# Side-chain swaps in an antibody Fv against an archaeal dinitrogenase iron-molybdenum cofactor biosynthesis domain-containing protein

Target: MSVTRVAIGTIGNKGLHDQVSEAFAKAKTFTLVNIEDNKVKDVKVVKNPAASMTHGRGPVVVQALLDHNVKVVIGSEFGPGISAMFDKHRIHRMKVKAKTPVMDVVKEFAFSFLKLCID

Starting Fv: VH: QVHLVQSGAEVKEPGSSVTVSCKASGGSFSYYGYSWVRQAPGQGLEWMGGILPYLDTVTSAQRFQGRVTFTADESTTTVYMDLSSLRSDDTAVYYCARRREPDENTKNDSLFGLLGSWGQGTLVTVSS VL: EIVMTQSPATLSLSSGERATLSCRASRSVDSVLAWYQQKPGQAPRLLIYDASNRATGFSARFAGSGSGTEFTLTISSLQSEDSAIYYCQQYYGSSPYTFGQGTKVEIK

In silico complex, binder last:
Amino acid sequence: MSVTRVAIGTIGNKGLHDQVSEAFAKAKTFTLVNIEDNKVKDVKVVKNPAASMTHGRGPVVVQALLDHNVKVVIGSEFGPGISAMFDKHRIHRMKVKAKTPVMDVVKEFAFSFLKLCID
Amino acid sequence: QVHLVQSGAEVKEPGSSVTVSCKASGGSFSYYGYSWVRQAPGQGLEWMGGILPYLDTVTSAQRFQGRVTFTADESTTTVYMDLSSLRSDDTAVYYCARRREPDENTKNDSLFGLLGSWGQGTLVTVSS
Amino acid sequence: EIVMTQSPATLSLSSGERATLSCRASRSVDSVLAWYQQKPGQAPRLLIYDASNRATGFSARFAGSGSGTEFTLTISSLQSEDSAIYYCQQYYGSSPYTFGQGTKVEIK
């Protein structure tokens, strides 16, 4: 059995009914999804603490996600600075198109993650 | 607005099983969680568990694990609750309910709480 | 599991009076709390969500407040159609999503 917390950069506060934001570090919110036994167990929306910042977002975002025990981040674009910090902390990044419904992202992630773990 | 219509009342013997159906119409079926809540005569509400059809996500309250199964049929837009090994204290009205659609004021997206639409209820009587 | 405790069990008031219903959670549920109204022979109706947001179809006489572990439902001028049982429910985090035992509101 495995428990994985995934953070998705999102436009608003609709959780699974939201859409992926344009850039991960600039997302208004992060939708946190707990996946247990390859199924969604719960969802929480948190505000991005760096949403109003003009620069220096990477460290603030990474620390917030570490505080939530995030293991995977999903977004449309990751800058080189935040990417390096995710790599350092062993946080896996997945790219999806902006405006993709979160529900579809979660469905594909759970299916793909199972395949990767088995194969 | 989604409308939930449940199957009719049932009288069951101890040790048997019951299936209660809940057909959804007038709204999106697959993208919202459906919960089952029961109410014994003169008692409060008890959340039993539910299913989110699009993600095939199922959960149940611990006290029903091993006895309850939740399923969904996309083609008929119907969710089902199967309760086995019935006993007299399972006599209750069983409600299906759908998670309220989030809006701009929503702060959290619980999968199976915050029940915006409710079926009419199904009385299941377990007699000795 | 998070236990929800409501008080009082029964609230008997005259028409026009202010009703105050309390709901306590065994640990913090932030603002992730709903109130439901149930009339005899009917299914519950969602009344308040996220502690303070009123559902469509309910009068401004109904107001919810609170956060953390303490929550209140207030009916500012009680009317005969408000006679019902009111349940709070937390939907915080993972299941189960527990209900309080209910407060019955009666008109004298």

The site combined a target loop (Asn13 to His17), a strand (Lys39 to Val43) and a helix carrying Met103, Asp104 and Lys107. VH made nearly all the starting contacts, with CDR-H1 and CDR-H3 along the loop and CDR-H2 against the helix and strand. Numbering is sequential along each chain, not Kabat.

All structures and binding outcomes here were computed, not measured.

## 1. VH D109A

The predicted effect of D109A was positive, and this design became the current lead. In CDR-H3, Asp109 had hydrogen-bonded to the target's Leu16 backbone and rested against Gly15 and Val43. Alanine only grazed Gly15, Val43 and Val45.

Elsewhere, VH Asp56 and Glu104 gained salt bridges to target Lys39 and Lys14, VH Thr57 gained a hydrogen bond to the Val40 backbone, and VH Leu111 lost contact with Val40. Holding a carboxylate beside nonpolar groups may have cost more than its hydrogen bond repaid.

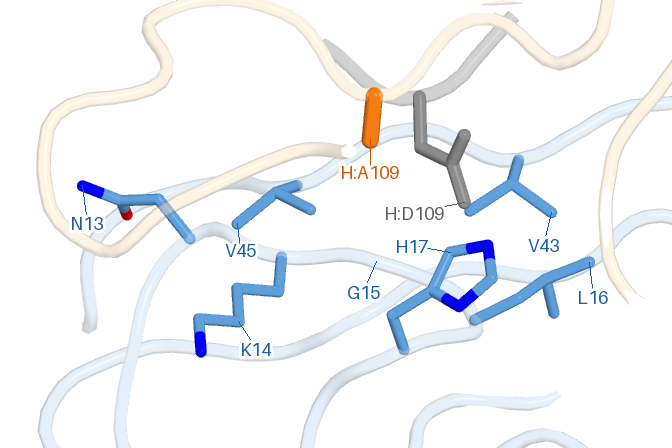
VH D109A near target Gly15, Leu16, Val43 and Val45, with the old side chain gray, the new one orange and target residues blue. Each close-up shows one of several predicted models, with close polar atoms joined by dashes; the text follows the consensus of the predictions, so the two can differ.

## 2. VL P96S

P96S was predicted to be neutral and was not kept. Neither residue at this CDR-L3 position touched the target consistently. Nearby VL Ser94 picked up packing against target Asp42, with no evident benefit.

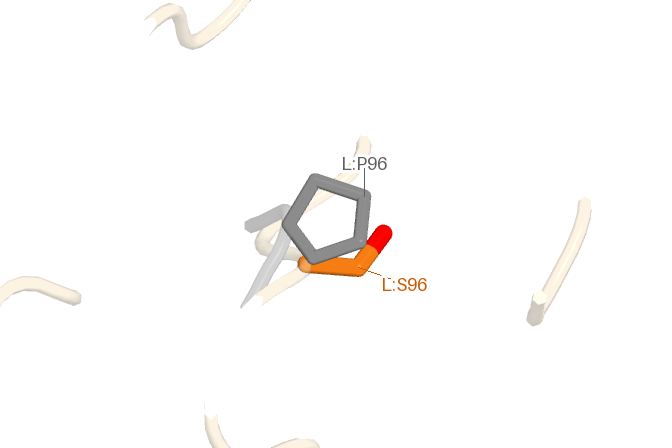
VL P96S, with no target residue close enough to draw.

## 3. VH Y32Q/L111R

Together, Y32Q/L111R had a strongly negative predicted effect. The Fv docked differently: CDR-H1 position 32 lost its contact with target His17, and CDR-H3 position 111 left Leu16 and Val43 for Leu66. Losing an aromatic ring and putting a charge on a hydrophobic patch could each have hurt, but the pair could not separate them.

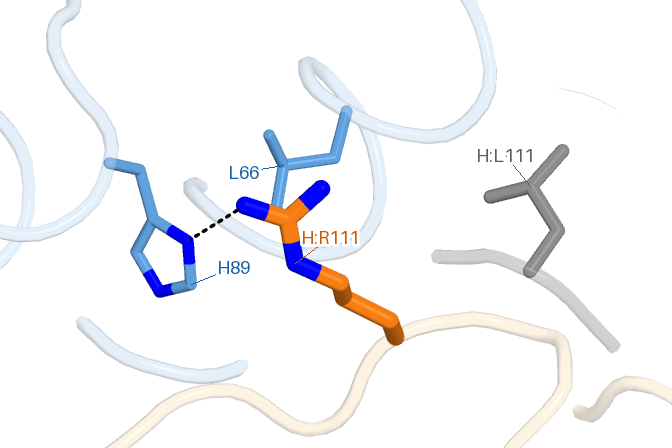
VH L111R near target Leu66 and His89, with the old binder laid onto the new pose.

## 4. VH P102F

For P102F, the predicted effect was negative. Phenylalanine lay against target Lys14 and His17 just as proline had, while the salt bridge from VH Glu104 to Lys14 disappeared. The contacts do not settle the cause, though the aromatic ring may have fitted this part of CDR-H3 poorly.

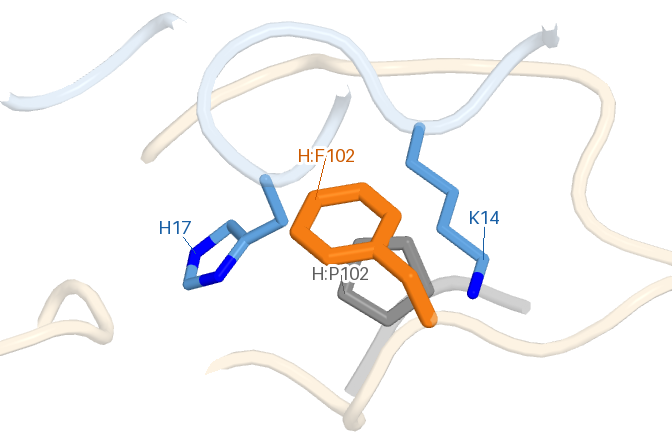
VH P102F beside target Lys14 and His17.

## 5. VH D103W

D103W came out strongly negative in the prediction. Asp103 had only brushed target Lys14, yet with tryptophan no reliable complex could be modelled. Its charge or its influence on CDR-H3 shape may have mattered more than direct contact.

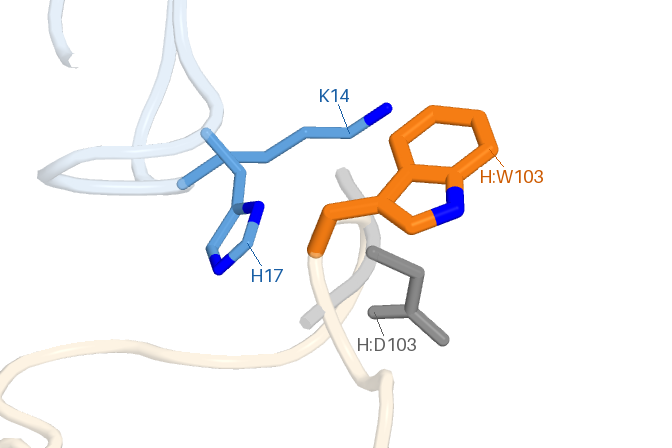
VH D103W near target Lys14 and His17, with the variant laid onto the earlier pose.

## 6. VH T57W

The predicted effect of T57W was strongly negative. Thr57 in CDR-H2 had hydrogen-bonded to the backbone of target Val40, and the variant found no dependable binding position. A bulky indole probably could not sit so close to the strand.

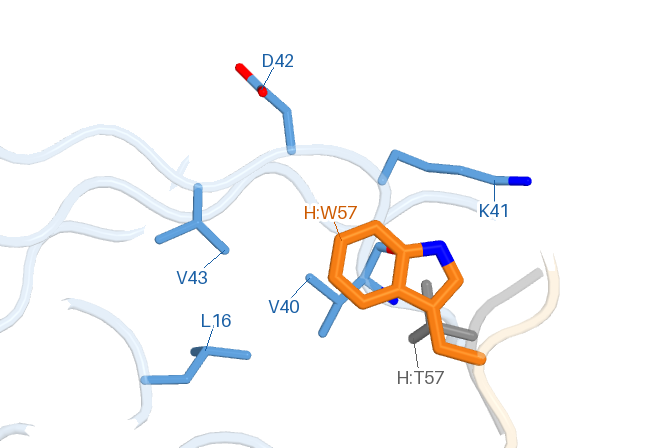
VH T57W beside target Val40, Lys41, Asp42 and Val43.

## 7. VH D103F

With D103F, the predicted effect was strongly negative. As with tryptophan, the light touch on target Lys14 gave way to an uncertain docking. Both swaps added bulk and removed a charge, so either could have been responsible.

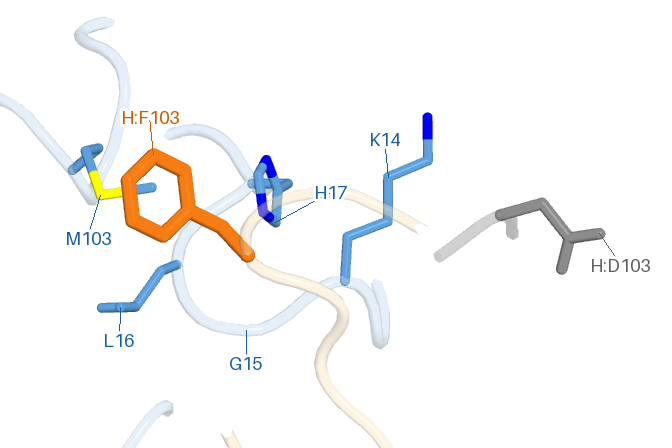
VH D103F near target Lys14, His17 and Met103, with the variant laid onto the earlier pose.

## 8. VH E104D

E104D had a neutral predicted effect, leaving the current lead in place. Glu104 had packed against target Lys14 and formed a salt bridge with it, whereas the shorter aspartate only skimmed Asn13 and Lys14. That bridge therefore seemed dispensable, at least with the negative charge retained.

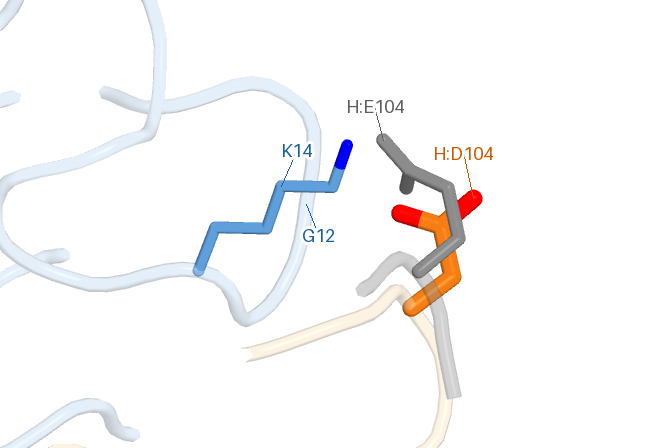
VH E104D near target Gly12 and Lys14.

## 9. VH Y54Q/D103Q

The prediction for Y54Q/D103Q was a strongly negative effect, with no trustworthy complex. Tyr54 in CDR-H2 had lain on target Met103 and Lys107, hydrogen-bonding to Asp104 and, through a backbone contact, to Lys107. Glutamine lacks that broad aromatic face. However, other replacements of VH Asp103 had been as damaging alone, so the tyrosine's share remained unknown.

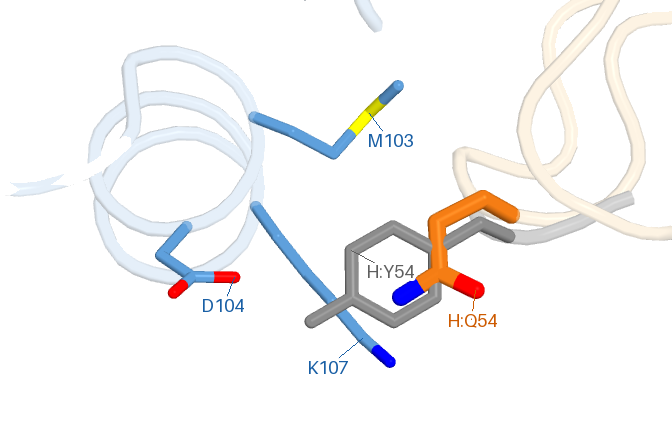
VH Y54Q beside target Met103, Asp104 and Lys107.

## 10. VH R100Q/E104Y

R100Q/E104Y gave a negative predicted effect. Tyrosine gave up the contact Glu104 had made with target Lys14, while position 100 had no lasting target contact before or after. Either the lost acid or an indirect role of Arg100 in shaping CDR-H3 could explain the result.

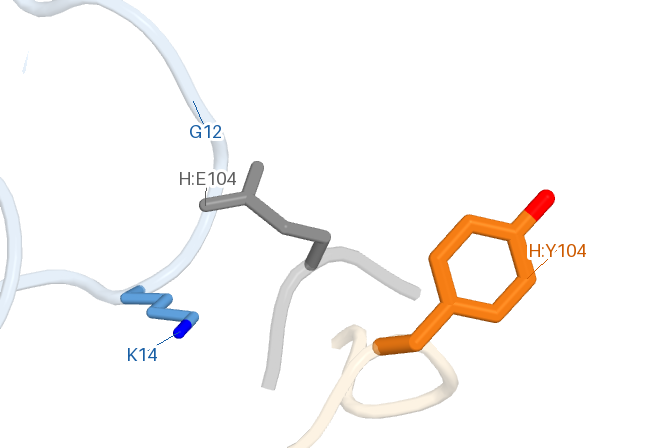
VH E104Y near target Gly12 and Lys14.

## 11. VH P102L/VL S94W

The net predicted effect of VH P102L/VL S94W was neutral, and neither swap was kept. Leucine preserved proline's contacts with target Lys14 and His17. Tryptophan traded serine's hydrogen bond to Asp42 for broad packing over target Arg5, Leu32, Asn34 and Asp42 to Lys44. VH Thr57 and Val58 also gained contacts along the strand.

Meanwhile, VH Tyr54 lost its hydrogen bond to target Asp104, and the salt bridges to Lys39 and Lys14 vanished. The gains and losses may have cancelled.

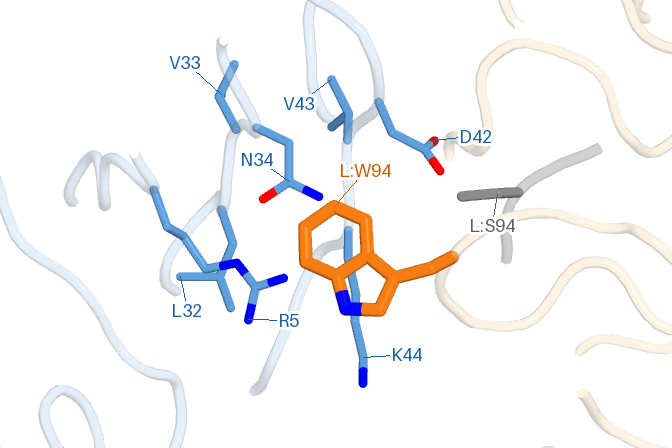
VL S94W beside target Arg5, Leu32, Asn34, Asp42, Val43 and Lys44.

## 12. VH L111I

L111I had a positive predicted effect and joined D109A in the current lead. Isoleucine covered the same target residues as leucine, Leu16 and Val43, so the contacts alone do not explain the gain. Its beta-branched shape may have fitted the patch better. The salt bridge from VH Glu104 to Lys14 was lost, again suggesting it was optional.

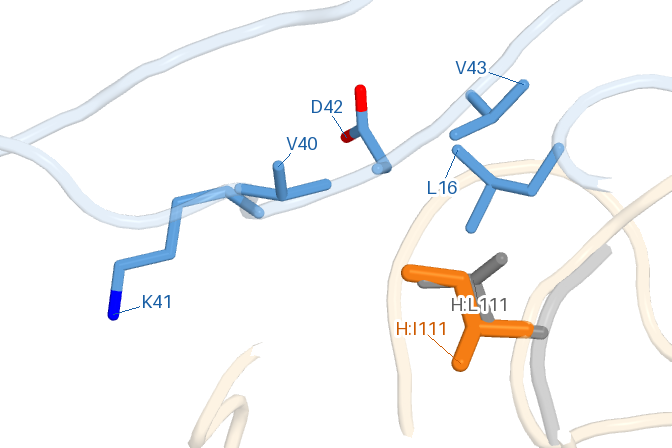
VH L111I beside target Leu16, Val40 and Val43.

## 13. VH L55Q

For L55Q, the predicted effect was strongly negative. Leu55 in CDR-H2 had nestled among target Leu16, Val40, Met103, Val106 and Lys107, where loop, strand and helix met. With glutamine, no convincing complex emerged, probably because a polar amide is costly to bury in such a hydrophobic spot.

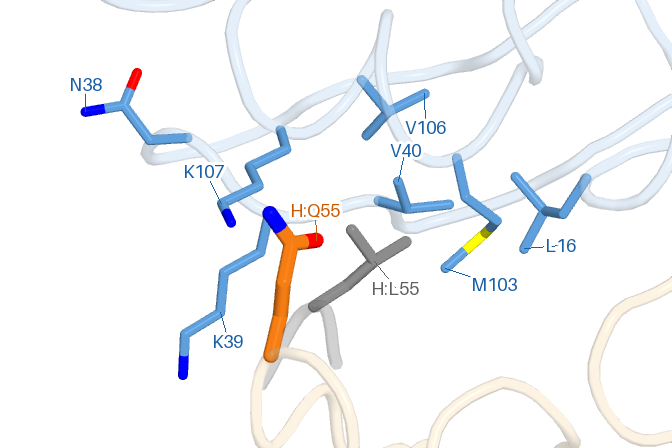
VH L55Q among target Leu16, Val40, Met103, Val106 and Lys107.

## 14. VH Y31H/D56E

Y31H/D56E produced a positive predicted effect, and both swaps were kept. In CDR-H1, histidine preserved tyrosine's backbone hydrogen bond with target His17 and its packing on Met103. In CDR-H2, Asp56 had by then only grazed Lys39, while the longer glutamate reached target Phe111. That new contact may have helped, but neither swap was tested alone.

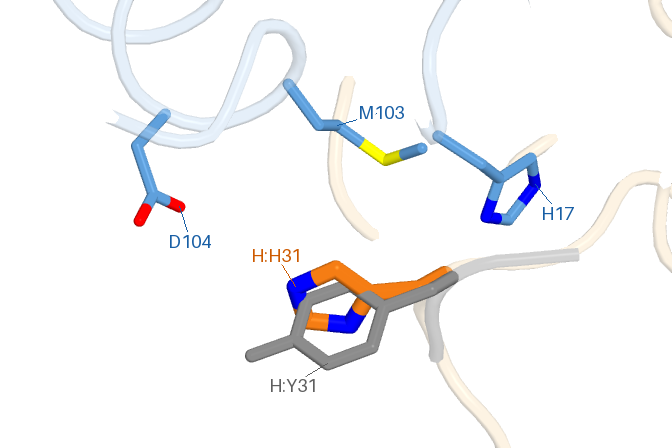
VH Y31H beside target His17, Met103 and Asp104.

## What this target wants

The best design carried VH Y31H/D56E/D109A/L111I. Its predicted binding was far better than the start's, with a confidently modelled interface.

Final Fv: VH: QVHLVQSGAEVKEPGSSVTVSCKASGGSFSHYGYSWVRQAPGQGLEWMGGILPYLETVTSAQRFQGRVTFTADESTTTVYMDLSSLRSDDTAVYYCARRREPDENTKNASIFGLLGSWGQGTLVTVSS VL: EIVMTQSPATLSLSSGERATLSCRASRSVDSVLAWYQQKPGQAPRLLIYDASNRATGFSARFAGSGSGTEFTLTISSLQSEDSAIYYCQQYYGSSPYTFGQGTKVEIK

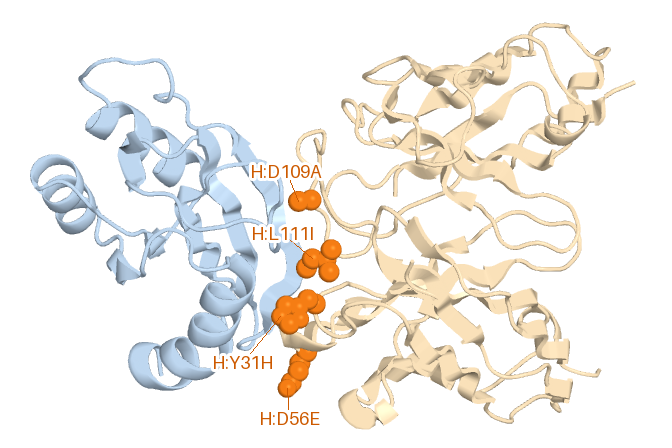
The final complex, with the target pale blue, the Fv pale orange and the changed side chains as orange spheres.

The predictions favored a hydrophobic center: VH Leu55 between the target's loop, strand and helix, Ile111 on Leu16 and Val43, and a small, uncharged Ala109 nearby. Around it, the best design had rings at VH 31, 32 and 54 against target His17 and the helix, Pro102 on Lys14 and His17, and Glu56 on Phe111. A compact Thr57 hydrogen-bonded to the strand.

The predictions also favored keeping VH Asp103, despite its slight contact. They disfavored glutamine at VH 55 and bulky aromatics at VH 57, 102 and 103, and, less certainly, a charge at VH 111. Extra VL contact brought no net predicted gain, and the salt bridge to target Lys14 appeared expendable.